# Binder variants against the FAR1-RELATED SEQUENCE 11 MULE domain

The target was the MULE domain of Protein FAR1-RELATED SEQUENCE 11 from Arabidopsis thaliana.

Target sequence: AVVFDTTHRLSAVEMPLGIWVGVNNYGVPCFFGCVLLRDENLRSWSWALQAFTGFMNGKAPQTILTDHNMCLKEAIAGEMPATKHALCIWMVVGKFP

Starting minibinder: GPPYEIKDIKKEKIPNELVTLKPGKNISKKKLLKMMEDVAMSILAGKQSKKDFEKIVEKYLNQ

All structures and binding effects described here were predicted by computation, and none was measured.

## 1. Lys11His

Lys11 sat in a loop of the starting binder, which had no reliably modelled position on the target. Swapping it for histidine had a neutral predicted effect. The placement stayed too uncertain to interpret, and the start remained the reference, the best design so far.

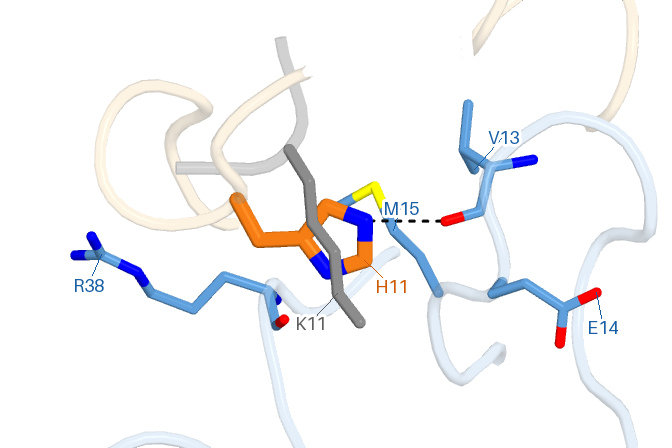
Lys11His beside target Val13, Glu14, Met15 and Arg38, with the old side chain gray, the new one orange and target residues blue. In every panel, a dashed line is a polar contact in that particular model; only those that persist from model to model count as bonds in the text.

## 2. Ile9Asp

Ile9, in the binder's first strand, likewise had no assignable contacts. The predicted effect of aspartate was positive, and this variant became the reference. The binder now had a defined position, although its Asp9 made no consistent contact that would explain the gain.

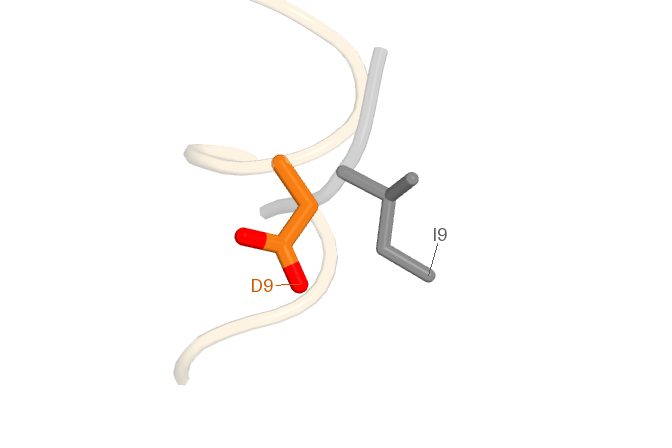
Ile9Asp, with no target residue near enough to draw.

## 3. Asp8Ile

The neighbouring binder residue, Asp8, had no lasting contact with the target. Isoleucine there had a slightly negative predicted effect and was not kept. It grazed target Trp47, and the binder shifted: its Lys7 and Asp9 settled against Trp47, while its Asn16 lost target Leu37 and Arg38. The losses may have just outweighed the gains.

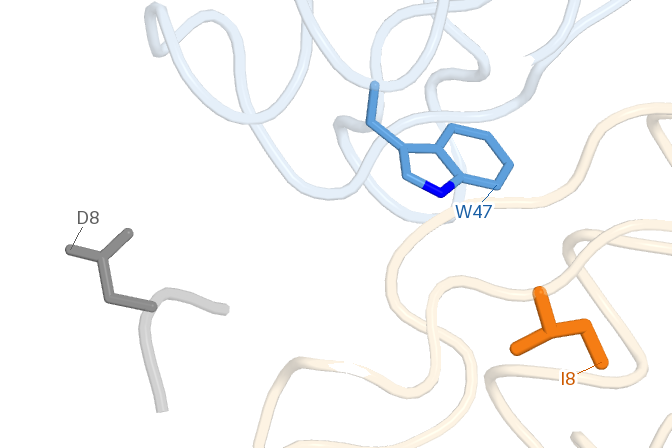
Asp8Ile near target Trp47, with the old binder overlaid on the new pose.

## 4. Asp8Ile and Lys11Ser

This variant paired Asp8Ile with a swap of binder Lys11, which had brushed target Val13 and Met15. The predicted effect was strongly positive, and both swaps joined Ile9Asp in the reference.

Binder Ile8 again grazed target Trp47, and Ser11 found no regular partner. Binder Lys7, Asp9 and Glu12 gained packing against target Ala51, Trp47 and Arg38, respectively. Comparison with variant 3 pointed to Ser11, at least alongside Ile8. A residue smaller than lysine or histidine may have let the loop settle better.

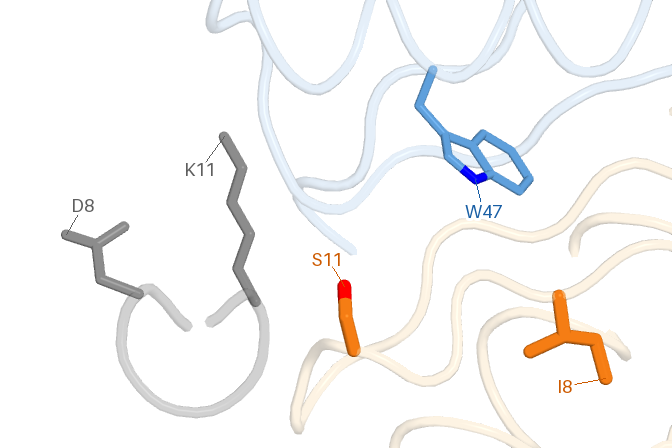
Lys11Ser and Asp8Ile with target Trp47, the old binder overlaid on the new pose.

## 5. Leu18Phe

Leu18, in the binder's second strand, lay between the target's strand residue Val35 and helix residues Trp47 and Ala51. Phenylalanine had a strongly negative predicted effect. The ring also reached target Phe52 and Phe55, but the backbone hydrogen bond between binder Leu21 and target Phe32 disappeared. The pocket was probably too tight to take a ring without disturbing its surroundings.

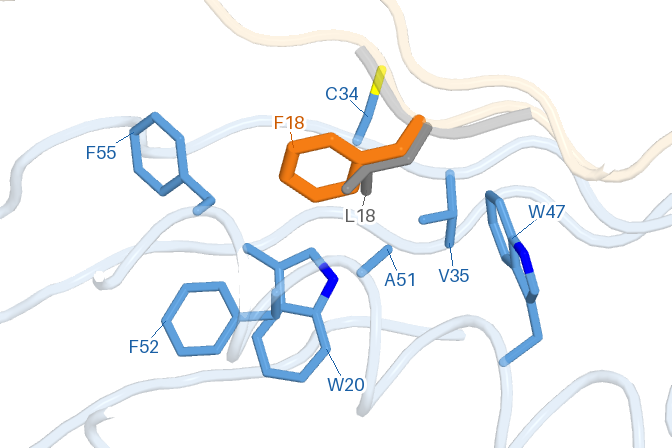
Leu18Phe among target Val35, Trp47, Ala51, Phe52 and Phe55.

## 6. Lys29Ile

Lys29, in the binder's first helix, formed a salt bridge with target Asp5, hydrogen-bonded to His8 and rested against His8 and Phe31. With isoleucine, predicted binding was about unchanged, and the reference stood. The new residue packed against target Val93 and made a backbone hydrogen bond with Pro97, perhaps offsetting the lost polar contacts.

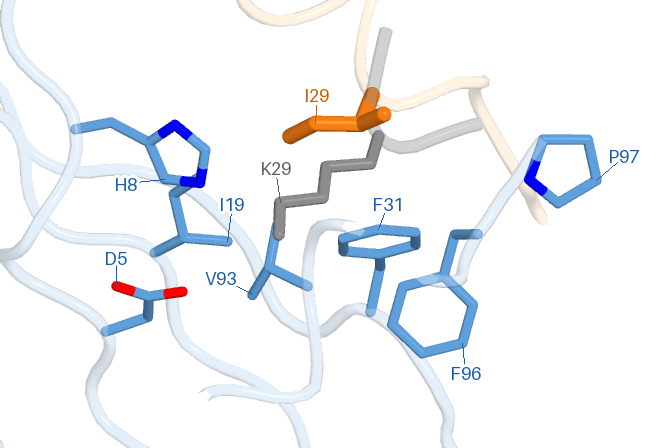
Lys29Ile with target Asp5, His8, Phe31, Val93 and Pro97.

## 7. Leu18Val and Leu21Met

Both swaps fell in the binder's second strand. Leu18 had touched target Val35, Trp47 and Ala51, while Leu21 met target Phe32 through packing and a backbone hydrogen bond. Together they had a strongly negative predicted effect, and the binder could no longer be placed reliably. Valine may have underfilled the pocket, or flexible methionine may have loosened the strand's end, but neither was tested alone.

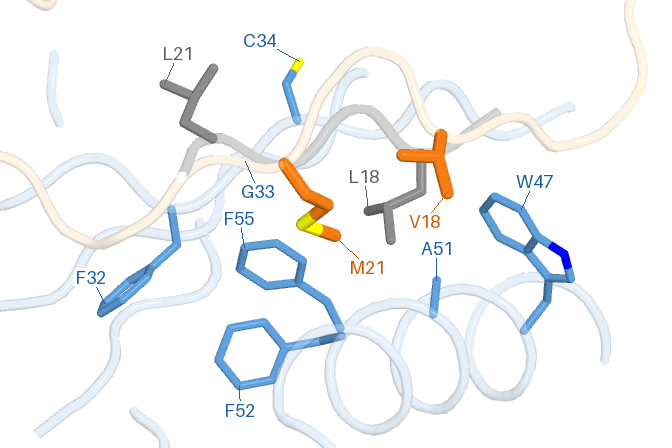
Leu18Val and Leu21Met near target Phe32, Cys34, Trp47 and Ala51.

## 8. Lys29Leu and Glu37Asp

In the binder helix, Lys29 had engaged target Asp5, His8 and Phe31, while Glu37 lay against target Leu10 and Ser11, hydrogen-bonding to the latter. The pair's predicted effect was probably negative. Leu29 retained only target Phe31, and the shorter Asp37 merely skimmed the target loop. Both positions lost polar contacts, so this variant could not separate their roles.

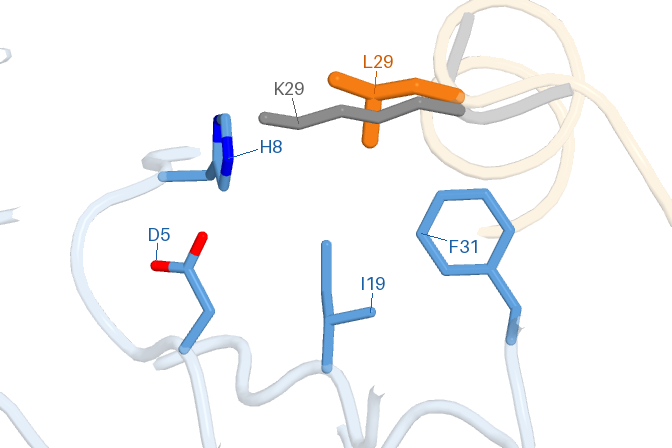
Lys29Leu beside target Asp5, His8, Ile19 and Phe31.

## 9. Glu12Asn and Thr20Leu

Binder loop residue Glu12 had leaned on target Arg38 and formed a salt bridge with Arg43, and binder strand residue Thr20 had touched target Phe55. The predicted effect of swapping both was negative. Asn12 kept the packing but lost the salt bridge, while Leu20 added target Phe52. Removing a negative charge beside two arginines was a plausible cause, though leucine's bulk could also have contributed.

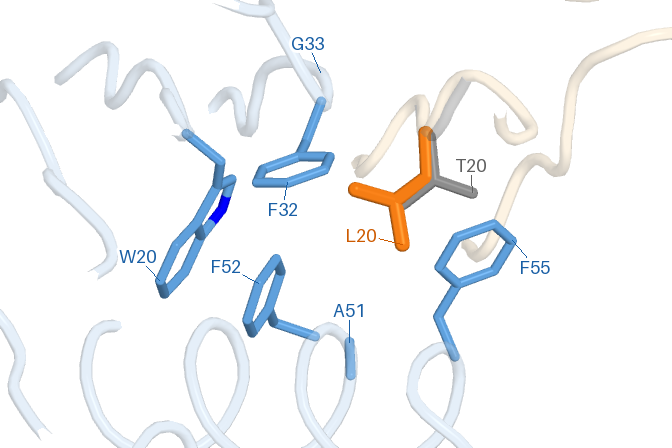
Thr20Leu among target Trp20, Phe32, Phe52 and Phe55.

## 10. Glu12Leu

Here binder Glu12, the partner of target Arg38 and Arg43, was swapped alone. The predicted effect was large and negative, leaving no dependable placement. Taken with variant 9, this suggested that the basic patch preferred an acidic side chain and was especially ill suited to a hydrophobic one.

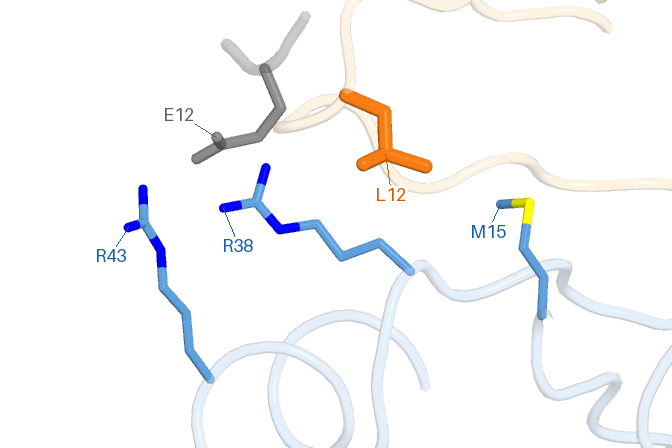
Glu12Leu near target Met15, Arg38 and Arg43.

## 11. Val19Leu

Val19, in the binder's second strand, paired its backbone with target Cys34. Leucine's predicted effect was probably negative. It kept that hydrogen bond and added packing against Cys34, but binder Lys7 lost target Ala51 and binder Glu12 lost its salt bridge. Valine, whose branching near the backbone favors strands, may have held the local geometry better.

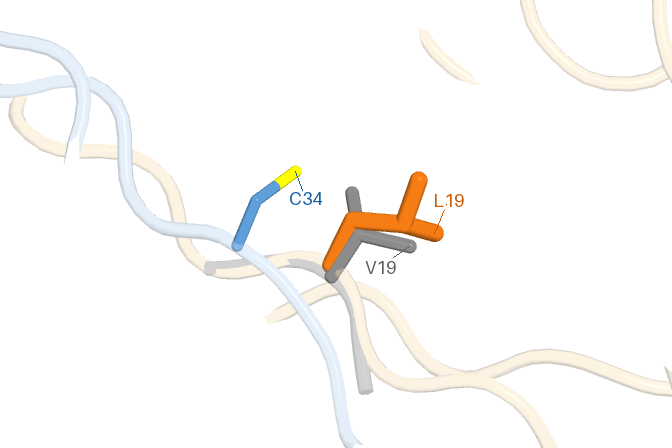
Val19Leu beside target Cys34.

## 12. Glu37Asp

Binder Glu37, which contacted target Leu10 and Ser11, was now shortened on its own. The predicted effect was neutral, and the reference stayed. Asp37 lost the hydrogen bonds and only brushed target Leu10, Ser11 and Ala12. Those bonds therefore seemed dispensable, and any penalty in variant 8 more likely came from Lys29Leu or the combination.

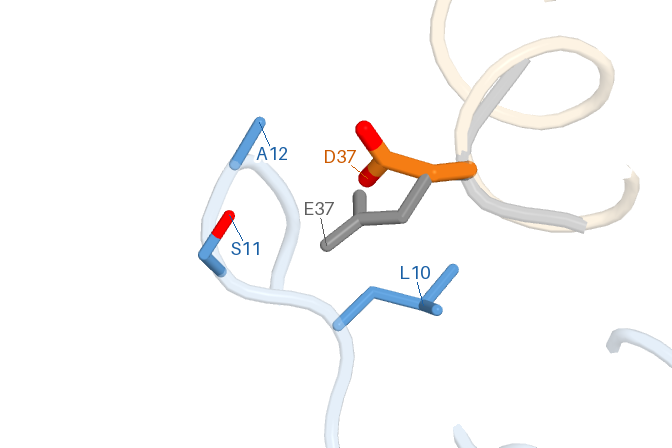
Glu37Asp beside target Leu10, Ser11 and Ala12.

## 13. Val39Ile

Val39, in the binder helix, made only glancing contact with target Leu36. For isoleucine, the predicted effect was strongly negative. Its own contact was just as faint, but binder Lys7, Asp9 and Glu12 lost the packing gained in variant 4, and binder Ile6 and Ile8 met target Ala12 and Val13. The extra bulk may have displaced the binder's first strand.

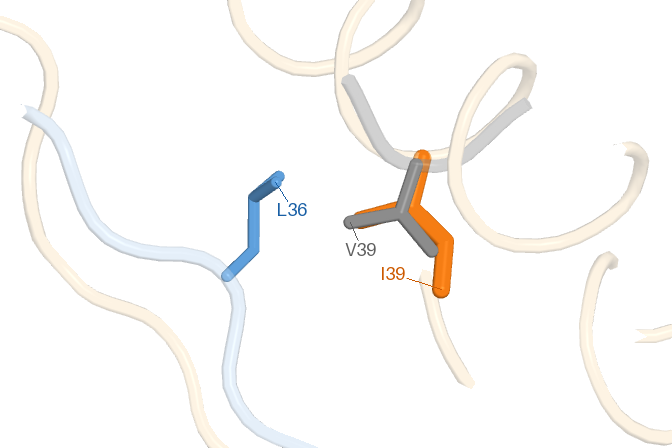
Val39Ile near target Leu36.

## 14. Glu17Val

Glu17, in the binder's second strand, shared a backbone hydrogen bond with target Leu36. Valine had a positive predicted effect and was carried into the reference. That bond persisted, while binder Lys29 and Glu37 gained hydrogen bonds to the backbones of target Pro97 and Ala12, respectively. With no new contact of its own, valine may have helped by stabilizing the strand.

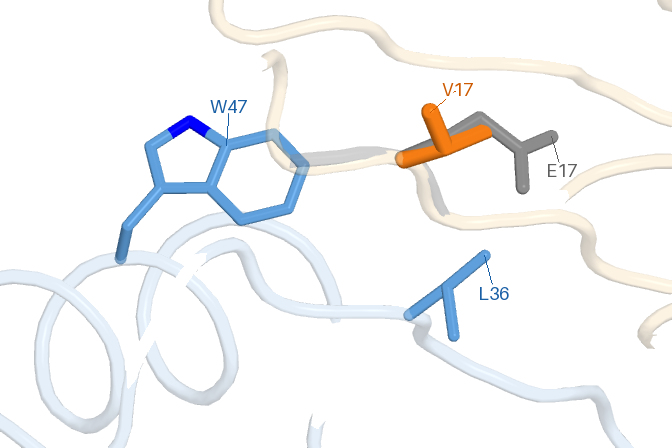
Glu17Val with target Leu36 and Trp47.

## 15. Glu37Met

In the new reference, binder Glu37 touched target Leu10 and hydrogen-bonded to Ser11 and Ala12. Methionine left predicted binding much the same and was not adopted. It lay against target Leu10, Ser11 and Val13, while binder Leu44 lost Val13. Nonpolar packing apparently served this loop about as well as hydrogen bonding.

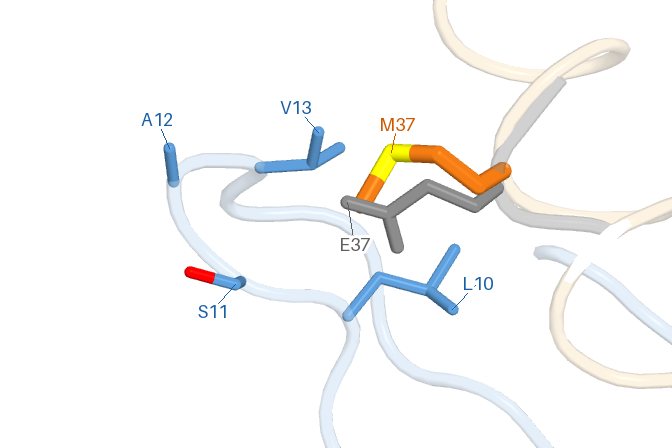
Glu37Met beside target Leu10, Ser11, Ala12 and Val13.

## 16. Leu18Phe

Binder Leu18, still against target Val35, Trp47 and Ala51, was again swapped for phenylalanine, now next to binder Val17. The predicted effect was negative. The ring added target Trp20, Phe52 and Phe55, but binder Lys7 lost target Ala51, and binder Glu12 approached the like-charged target Asp39. As in variant 5, fitting the ring seemed to cost more than its contacts returned.

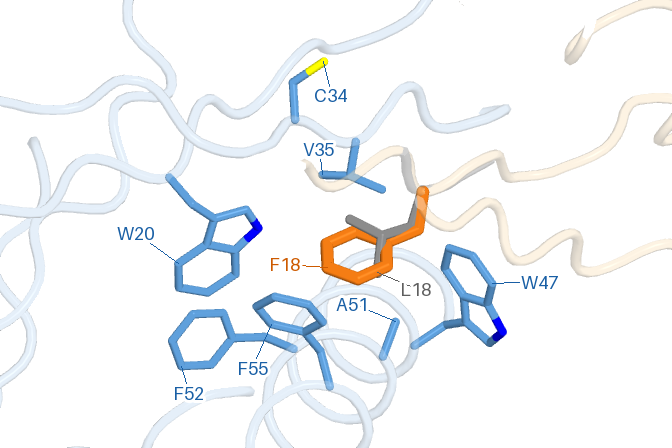
Leu18Phe among target Trp20, Val35, Trp47, Ala51, Phe52 and Phe55.

## The best design and what the predictions favored

Variant 14 ranked best, far above the start in predicted binding, and carried Asp8Ile, Ile9Asp, Lys11Ser and Glu17Val.

Final sequence: GPPYEIKIDKSEKIPNVLVTLKPGKNISKKKLLKMMEDVAMSILAGKQSKKDFEKIVEKYLNQ

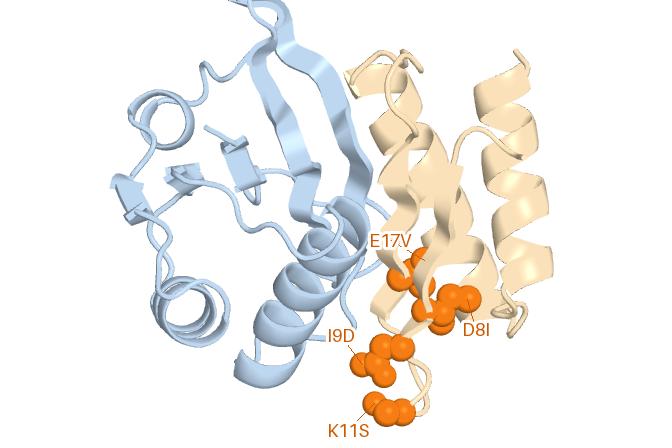
The final complex, with the target pale blue, the binder pale orange and side chains that differ from the start as orange spheres.

The predictions favored a binder strand whose residues 17, 19 and 21 paired with the backbones of target Leu36, Cys34 and Phe32. Valine suited binder position 17 and probably 19, and leucine at 18 fitted the hydrophobic pocket by target Trp47. Target Arg38 was met by the binder's acidic Asp9 and Glu12, along with Ile14 and Asn16. In the final model, Asp9 formed a salt bridge there, while Glu12 no longer bridged to target Arg43. A small serine at binder position 11 was favored alongside Ile8.

The binder helix laid hydrophobic Leu32, Met36, Ala40, Ile43 and Leu44 over target Phe31, Cys34, Leu17, Val13 and Met15, though these positions were never varied. Binder position 37 tolerated aspartate or methionine, and 29 tolerated isoleucine. The predictions argued against phenylalanine at binder position 18, leucine at 12, isoleucine at 39, and the pairs Leu18Val with Leu21Met and Glu12Asn with Thr20Leu.